# Tuning a minibinder against a muconolactone isomerase domain-containing protein

The target, a muconolactone isomerase domain-containing protein from Bacteroidota: MSEEVFDMKTQFMVEMFLPEELEMSFMRMIPAHRAYINELISSGQIISYSISFDRSKGWIIFLADNAADVLDIVQQFPIHQFITIEIHELFIHDGEAYRFPKLNFN

The starting binder, 85 residues long: MSEEEIETAKEKAIVKSIIESSIEELKEGIEEGRSTEELQRLLKFLLGFLEYLKETGLFDADQYEEVKSKIEALEEKVEKRVAEQ

Structure prediction before any mutation:
């Protein structure tokens, strides 16, 4: 990508705190939740989705116009009732996905 | 395929992916010496999905027993690690 483009969208980090007790009511929502996440990734609304090793936390990077739009999406997560979140607008997001092999500019 | 059959196939694929990746991560976590708290929580997650499979019948009997056997083997290893600390 030659520019981050571009358009008027901004990146938002959502830190997601998963329930300590893994009750079946929560577990039953996970397949539908992952299906919804996959749709959001396919549409380009989520550009990164990470879950910690022990499944206690998640970090999601959204591309959106504003934080209210991000909150609306998160409120539609199948697991919404079981989580708490923090939303942060990002000034800089840089990562391996934006990097082609380091060209030797020698 | 009916809409119901398509949705079941999608759910089956998603659950299979979650379980398979979690089994591999637990194996790696044991080998790498992750904390017993982390191992126990990931094991608990896998046991929860095993119970989900039992309640829903999403996997056939052979698939279910294969997954159960793998998870129970890992459970034994985690419990041994806990007993040794």
């Amino acid at each position: 990508m030659s520019e981050e483009v571009f358009d008027m969208k901004t990146q938002f980090m959502v830190e997601m705190f998963l329930p300590e007790e893994l009750e079946m009511s929560f577990m039953r929502m996970i397949p539908a939740h992952r299906a919804y996440i996959n749709e959001l990734i396919s549409s380009g609304q989520i550009i990164s989705y990470s879950i910690s090793f022990d499944r206690s936390k998640g970090w999601i990077i959204f591309l959106a116009d504003n934080a209210a739009d991000v909150l609306d999406i998160v409120q539609q997560f199948p697991i919404h009732q079981f989580i708490t979140i923090e939303i942060h607008e990002l000034f800089i997001h840089d990562g391996e996905a934006y990097r082609f092999p380091k060209l030797n500019f020698n | 395929m009916s809409e119901e059959e398509i949705e079941t196939a999608k759910e089956k694929a998603i659950v299979k992916s979650i379980i398979e990746s979690s089994i591999e991560e637990l194996k790696e976590g044991i080998e790498e010496g992750r904390s017993t708290e982390e191992l126990q929580r990931l094991l608990k997650f896998l046991l929860g999905f095993l119970e989900y499979l039992k309640e829903t019948g999403l996997f056939d009997a052979d698939q279910y027993e294969e997954v159960k056997s793998k998870i129970e083997a890992l459970e034994e290893k985690v419990e041994k690690r806990v007993a040794e600390q």

The target site combined a helical face (including Met24, Met27, Arg28, Ile30 and Pro31) with two loops, one around Pro19, Glu20 and Leu22 and the other running from Phe53 to Ser56. The binder met it with two helices and the loop joining them. All structures and outcomes here were computed, and none was measured. Each variant was built on, and compared with, the baseline, meaning the best design up to that point.

## The second helix and the surface beneath it

Following F49W, predicted binding to the target was reduced. Phe49, in the binder's second helix, lay against the target's Met27, Ile30 and Pro31, and tryptophan reached the same three. However, the binder's Phe45 lost the target's Ile30 and its Tyr52 lost Pro31, suggesting that the larger ring displaced its neighbors.

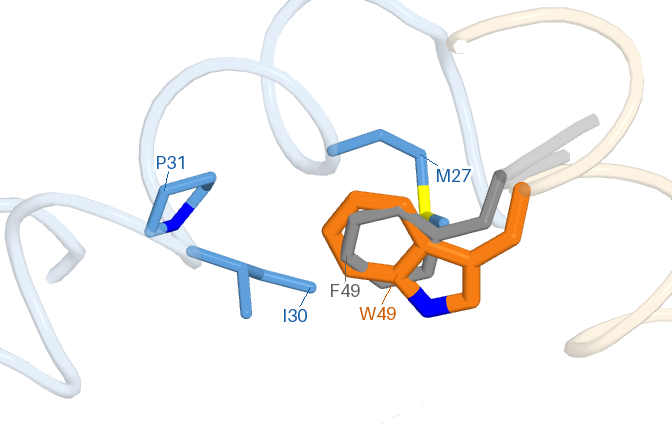
F49W beside the target's Met27, Ile30 and Pro31, with the old side chain gray, the new one orange and target residues blue. Here and below, any dashes link polar atoms that lie close in one sampled model; the text goes by what most predictions agree on, which may be fewer bonds.

The L39A/R41E variant was predicted to be far less able to bind the target. In the second helix, Leu39 had touched the target's Phe53, while Arg41 hydrogen-bonded to the backbone of target residues Pro19, Glu20, Asp54 and Arg55. The variant could not be placed reliably on the target. Glutamate cannot donate those bonds and might repel the nearby acids, though the shortened Leu39 could share the blame.

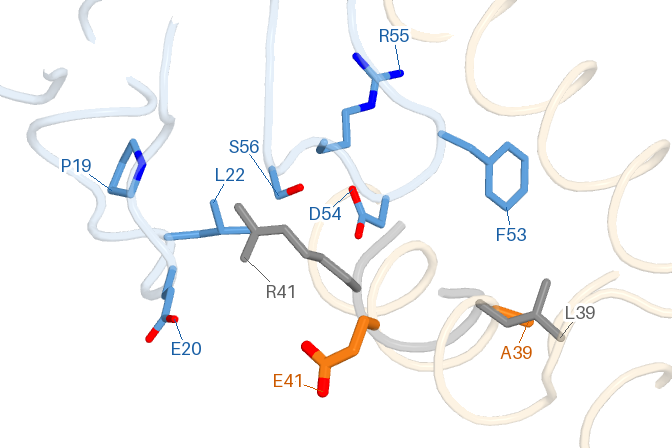
R41E and L39A, with target residues including Pro19, Glu20, Phe53, Asp54 and Arg55.

The L42F/G48H variant's predicted affinity decreased. In the second helix, Phe42 kept leucine's contacts with the target's Phe53 and Arg55, and His48 added a hydrogen bond to the target's Leu22 backbone. But the salt bridge from binder Glu25 to target Arg55 disappeared. Crowding by the new phenyl ring was one possible cause, although neither swap was tested alone.

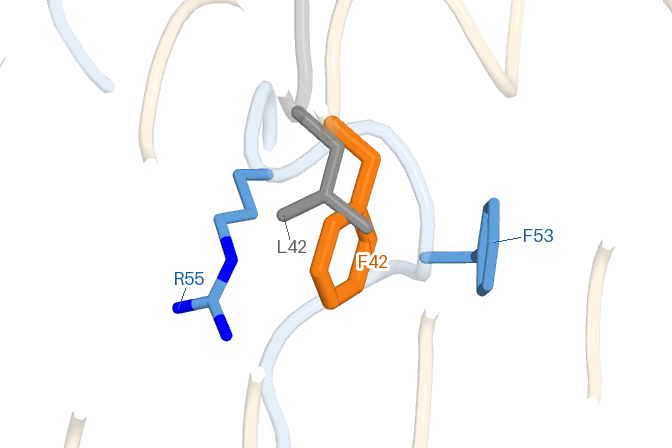
L42F beside the target's Phe53 and Arg55.

Relative to the baseline, F49A seemed to strongly disfavor formation of the modelled complex. Alanine only grazed the target's Met27 and no longer reached Ile30 or Pro31. Taken with the tryptophan result, this suggested that the greasy patch needed covering, and that phenylalanine was about the size for it.

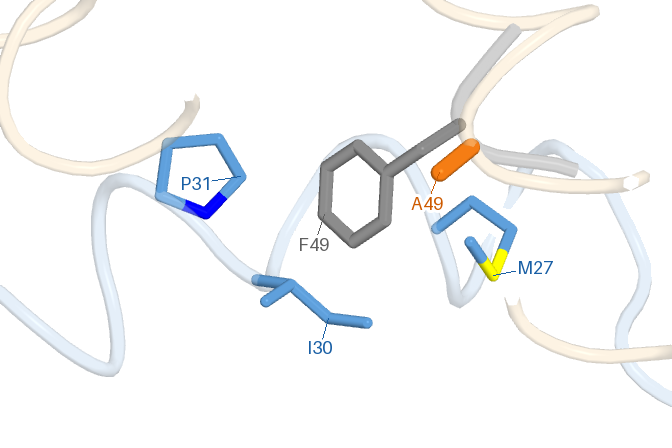
F49A facing the target's Met27, Ile30 and Pro31.

## Around the target's loops

Put simply, L42T was predicted to make the binder stick less tightly. Threonine hydrogen-bonded to the target's Phe53 backbone but gave up leucine's packing against Phe53 and Arg55, and the binder's Arg41 lost its bond to the Arg55 backbone. The polar contact apparently did not repay the lost nonpolar ones.

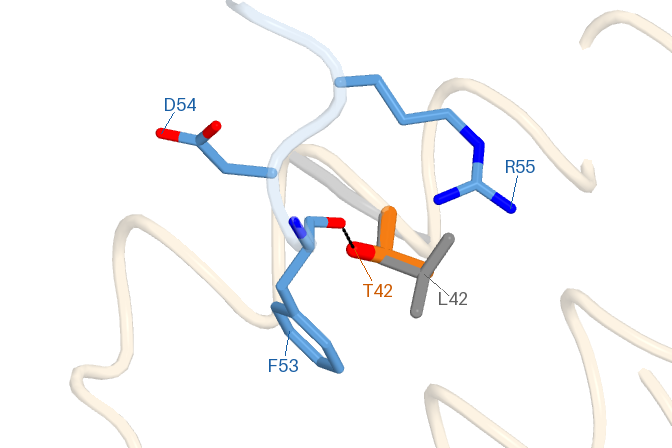
L42T with the target's Phe53, Asp54 and Arg55.

Following R34W, computed binding was greatly reduced. Arg34, in the binder's connecting loop, rested on the target's Phe53. Tryptophan did too, but the binder's Leu39 lost touch with that ring. A rigid indole may have fitted less well than a flexible arginine, though the contacts hardly explained so large a drop.

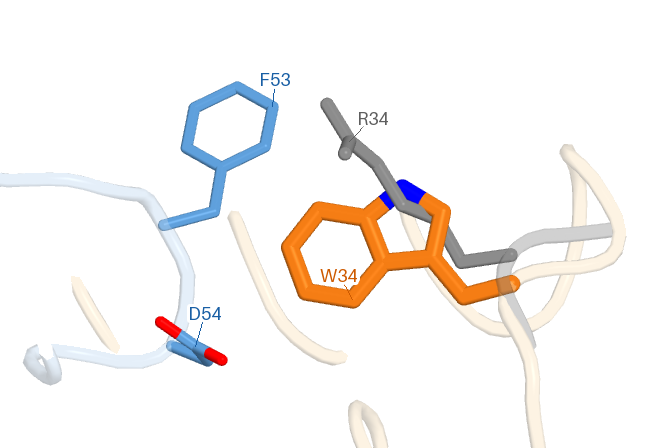
The binder's R34W swap near the target's Phe53 and Asp54.

The E11P/R34V variant was expected to be much less able to bind. Valine still met the target's Phe53, while position 11, in the first helix, lost its faint contact with the target's Pro31. Proline may have distorted that helix, or the binder's loop may again have missed its arginine.

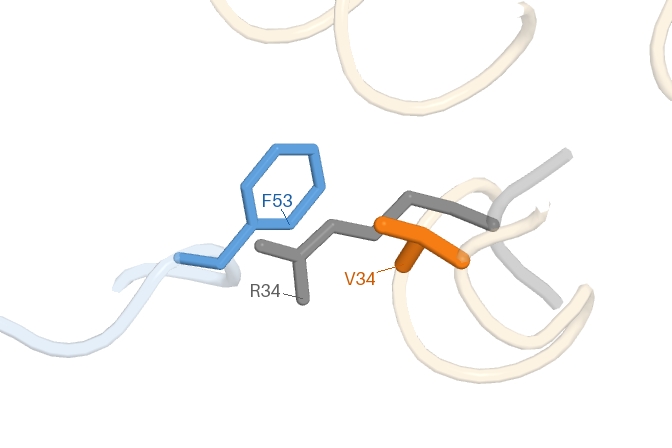
The binder's R34V swap beside the target's Phe53.

The K44R variant's predicted affinity increased, and it became the baseline. Both lysine and arginine at this second-helix position merely brushed the target's Leu22. Arginine keeps the charge and offers more hydrogen-bond donors, but no new contact accounted for the gain.

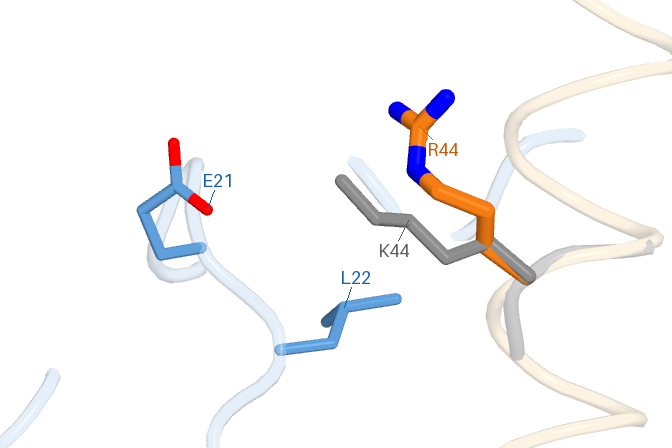
K44R near the target's Glu21 and Leu22.

Relative to the new baseline, E38V was predicted to strongly disfavor complex formation. Valine, in the second helix, kept glutamate's contact with the target's Phe53 and added Asp54. However, binder Leu39 lost Phe53, binder Arg41 lost the target's Leu22 and Ser56, and binder Glu37 came near the target's like-charged Glu20. A branched side chain, less at home in a helix, may have shifted this segment.

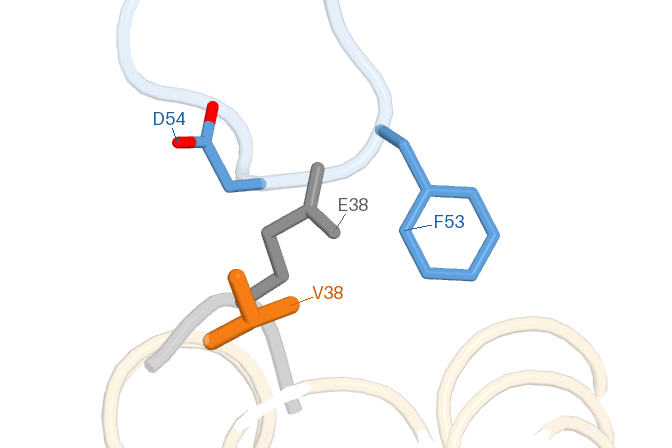
E38V with the target's Phe53 and Asp54.

## Where the loops meet the helical face

E25D/G48L was predicted to make the binder stick more tightly, and both swaps joined the baseline. In the first helix, Asp25 preserved the contact with the target's Phe53 and the salt bridge to Arg55. Where glycine had offered almost nothing, Leu48 nestled against the target's Leu22, Glu23, Met24 and Met27, and the binder's Arg44 gained a hydrogen bond to the Leu22 backbone. Filling that gap was a plausible benefit, but the credit could not be divided between the swaps.

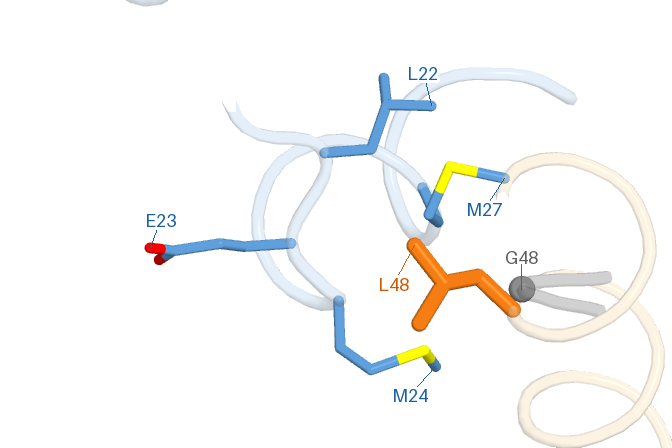
G48L among the target's Leu22, Glu23, Met24 and Met27.

Following E11S/L42Y, predicted binding was sharply reduced. Ser11 let go of the target's Pro31. Tyr42 touched the target's Phe53 and hydrogen-bonded to Arg55, but the binder's Asp25 lost both residues, salt bridge included. For the second time, a ring at position 42 coincided with loss of that bridge, hinting at crowding, although the serine may have contributed.

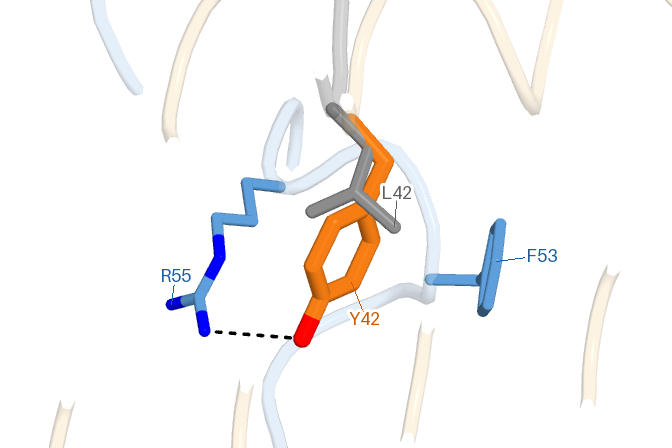
L42Y beside the target's Phe53 and Arg55.

The L42V variant was predicted to be about as able to bind as the baseline, and was not carried forward. Valine retained the packing on the target's Phe53 and Arg55 that the similarly shaped threonine had lost. Position 42 thus appeared to prefer a nonpolar side chain of modest size.

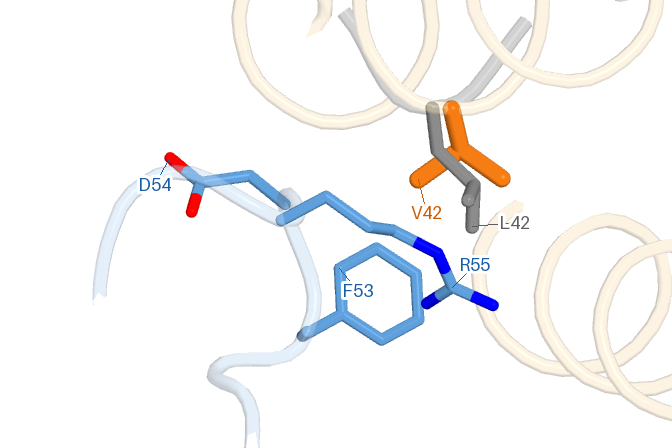
L42V with the target's Phe53, Asp54 and Arg55.

The E38Q variant's computed affinity was essentially maintained, so glutamate stayed. Glutamine touched the target's Phe53 and Asp54, as valine had, but left the neighboring contacts intact. A long, polar side chain therefore seemed to matter more here than a negative charge.

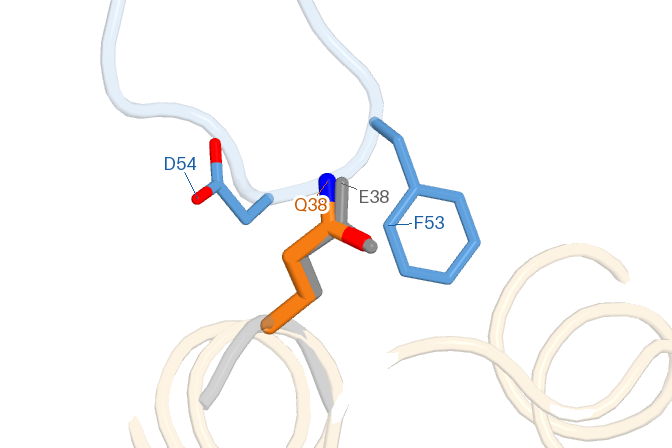
E38Q with the target's Phe53 and Asp54.

Relative to the baseline, L48A seemed to leave the modelled complex about as favorable, and leucine was kept. Alanine still touched the target's Leu22 and Met27, but not Glu23 or Met24, and the hydrogen bond from binder Arg44 vanished. Leucine's extra reach was apparently dispensable. The earlier gain might have come from simply replacing a helix-weakening glycine, from Asp25, or from both.

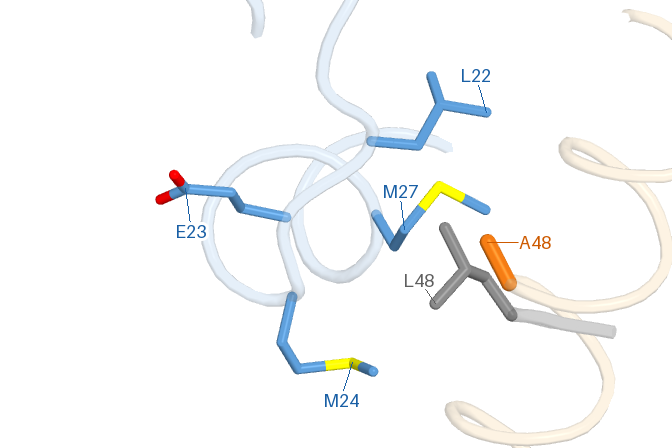
L48A facing the target's Leu22, Glu23, Met24 and Met27.

## The first helix and its partners across the site

D25L/Y52W was predicted to make the binder stick far less tightly. Leu25 still touched the target's Phe53 but could not form the salt bridge to Arg55. In the second helix, Trp52 kept tyrosine's contacts with the target's Arg28 and Pro31 and added Met24. The lost charge pair was a likely cost, though the bulkier ring could also have hurt.

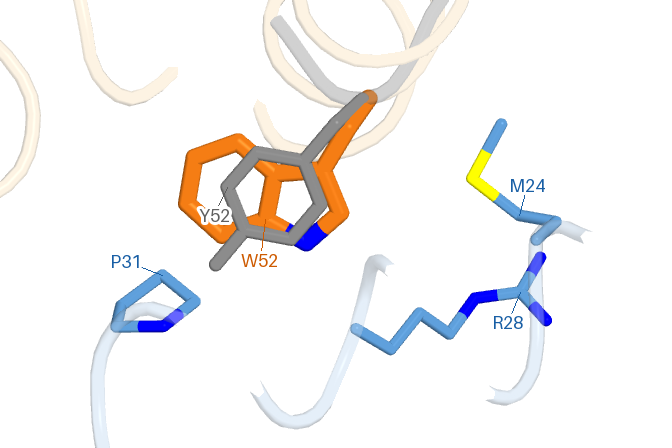
Y52W beside the target's Met24, Arg28 and Pro31.

Following G29F/R41Q, predicted binding was greatly reduced. Phe29, in the first helix, settled on the target's Phe53, while the binder's Leu39 and Leu42 lost it. Gln41 only skimmed the target's Asp54 and made none of arginine's backbone hydrogen bonds. Either the intruding ring or the missing arginine could have been responsible.

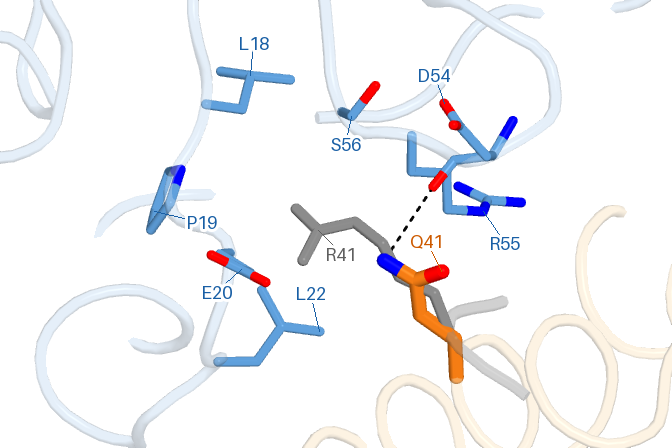
R41Q with target residues including Pro19, Glu20, Asp54 and Arg55.

## What this target wants

The best design carried E25D, K44R and G48L, and was predicted to bind better than the start, with a confidently modelled interface.

Its sequence: MSEEEIETAKEKAIVKSIIESSIEDLKEGIEEGRSTEELQRLLRFLLLFLEYLKETGLFDADQYEEVKSKIEALEEKVEKRVAEQ

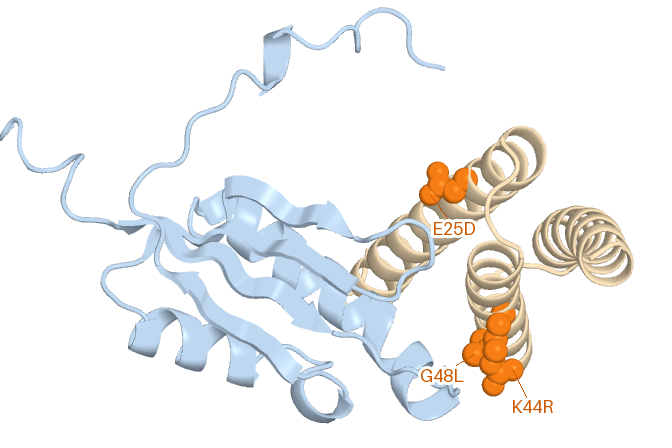
The whole final complex, with the target pale blue, the binder pale orange and the side chains that differ from the start as orange spheres.

On the target's helical face, the predictions favored phenylalanine at binder position 49 over both a smaller and a larger side chain, with the binder's Phe45 and Tyr52 alongside. Leucine and alanine served about equally at position 48.

At the target's loops, they favored arginine at binder positions 34 and 44, leucine or valine at 42, and glutamate or glutamine at 38. They also pointed to keeping the binder's Arg41, which tied both loops together through their backbones, and an acid at 25 to pair with the target's Arg55, although those two positions were only ever changed alongside others.

The predictions argued against threonine at binder position 42, valine at 38 and extra aromatic bulk around the target's Phe53. A new contact was no guarantee of better predicted binding, especially when neighboring residues lost theirs.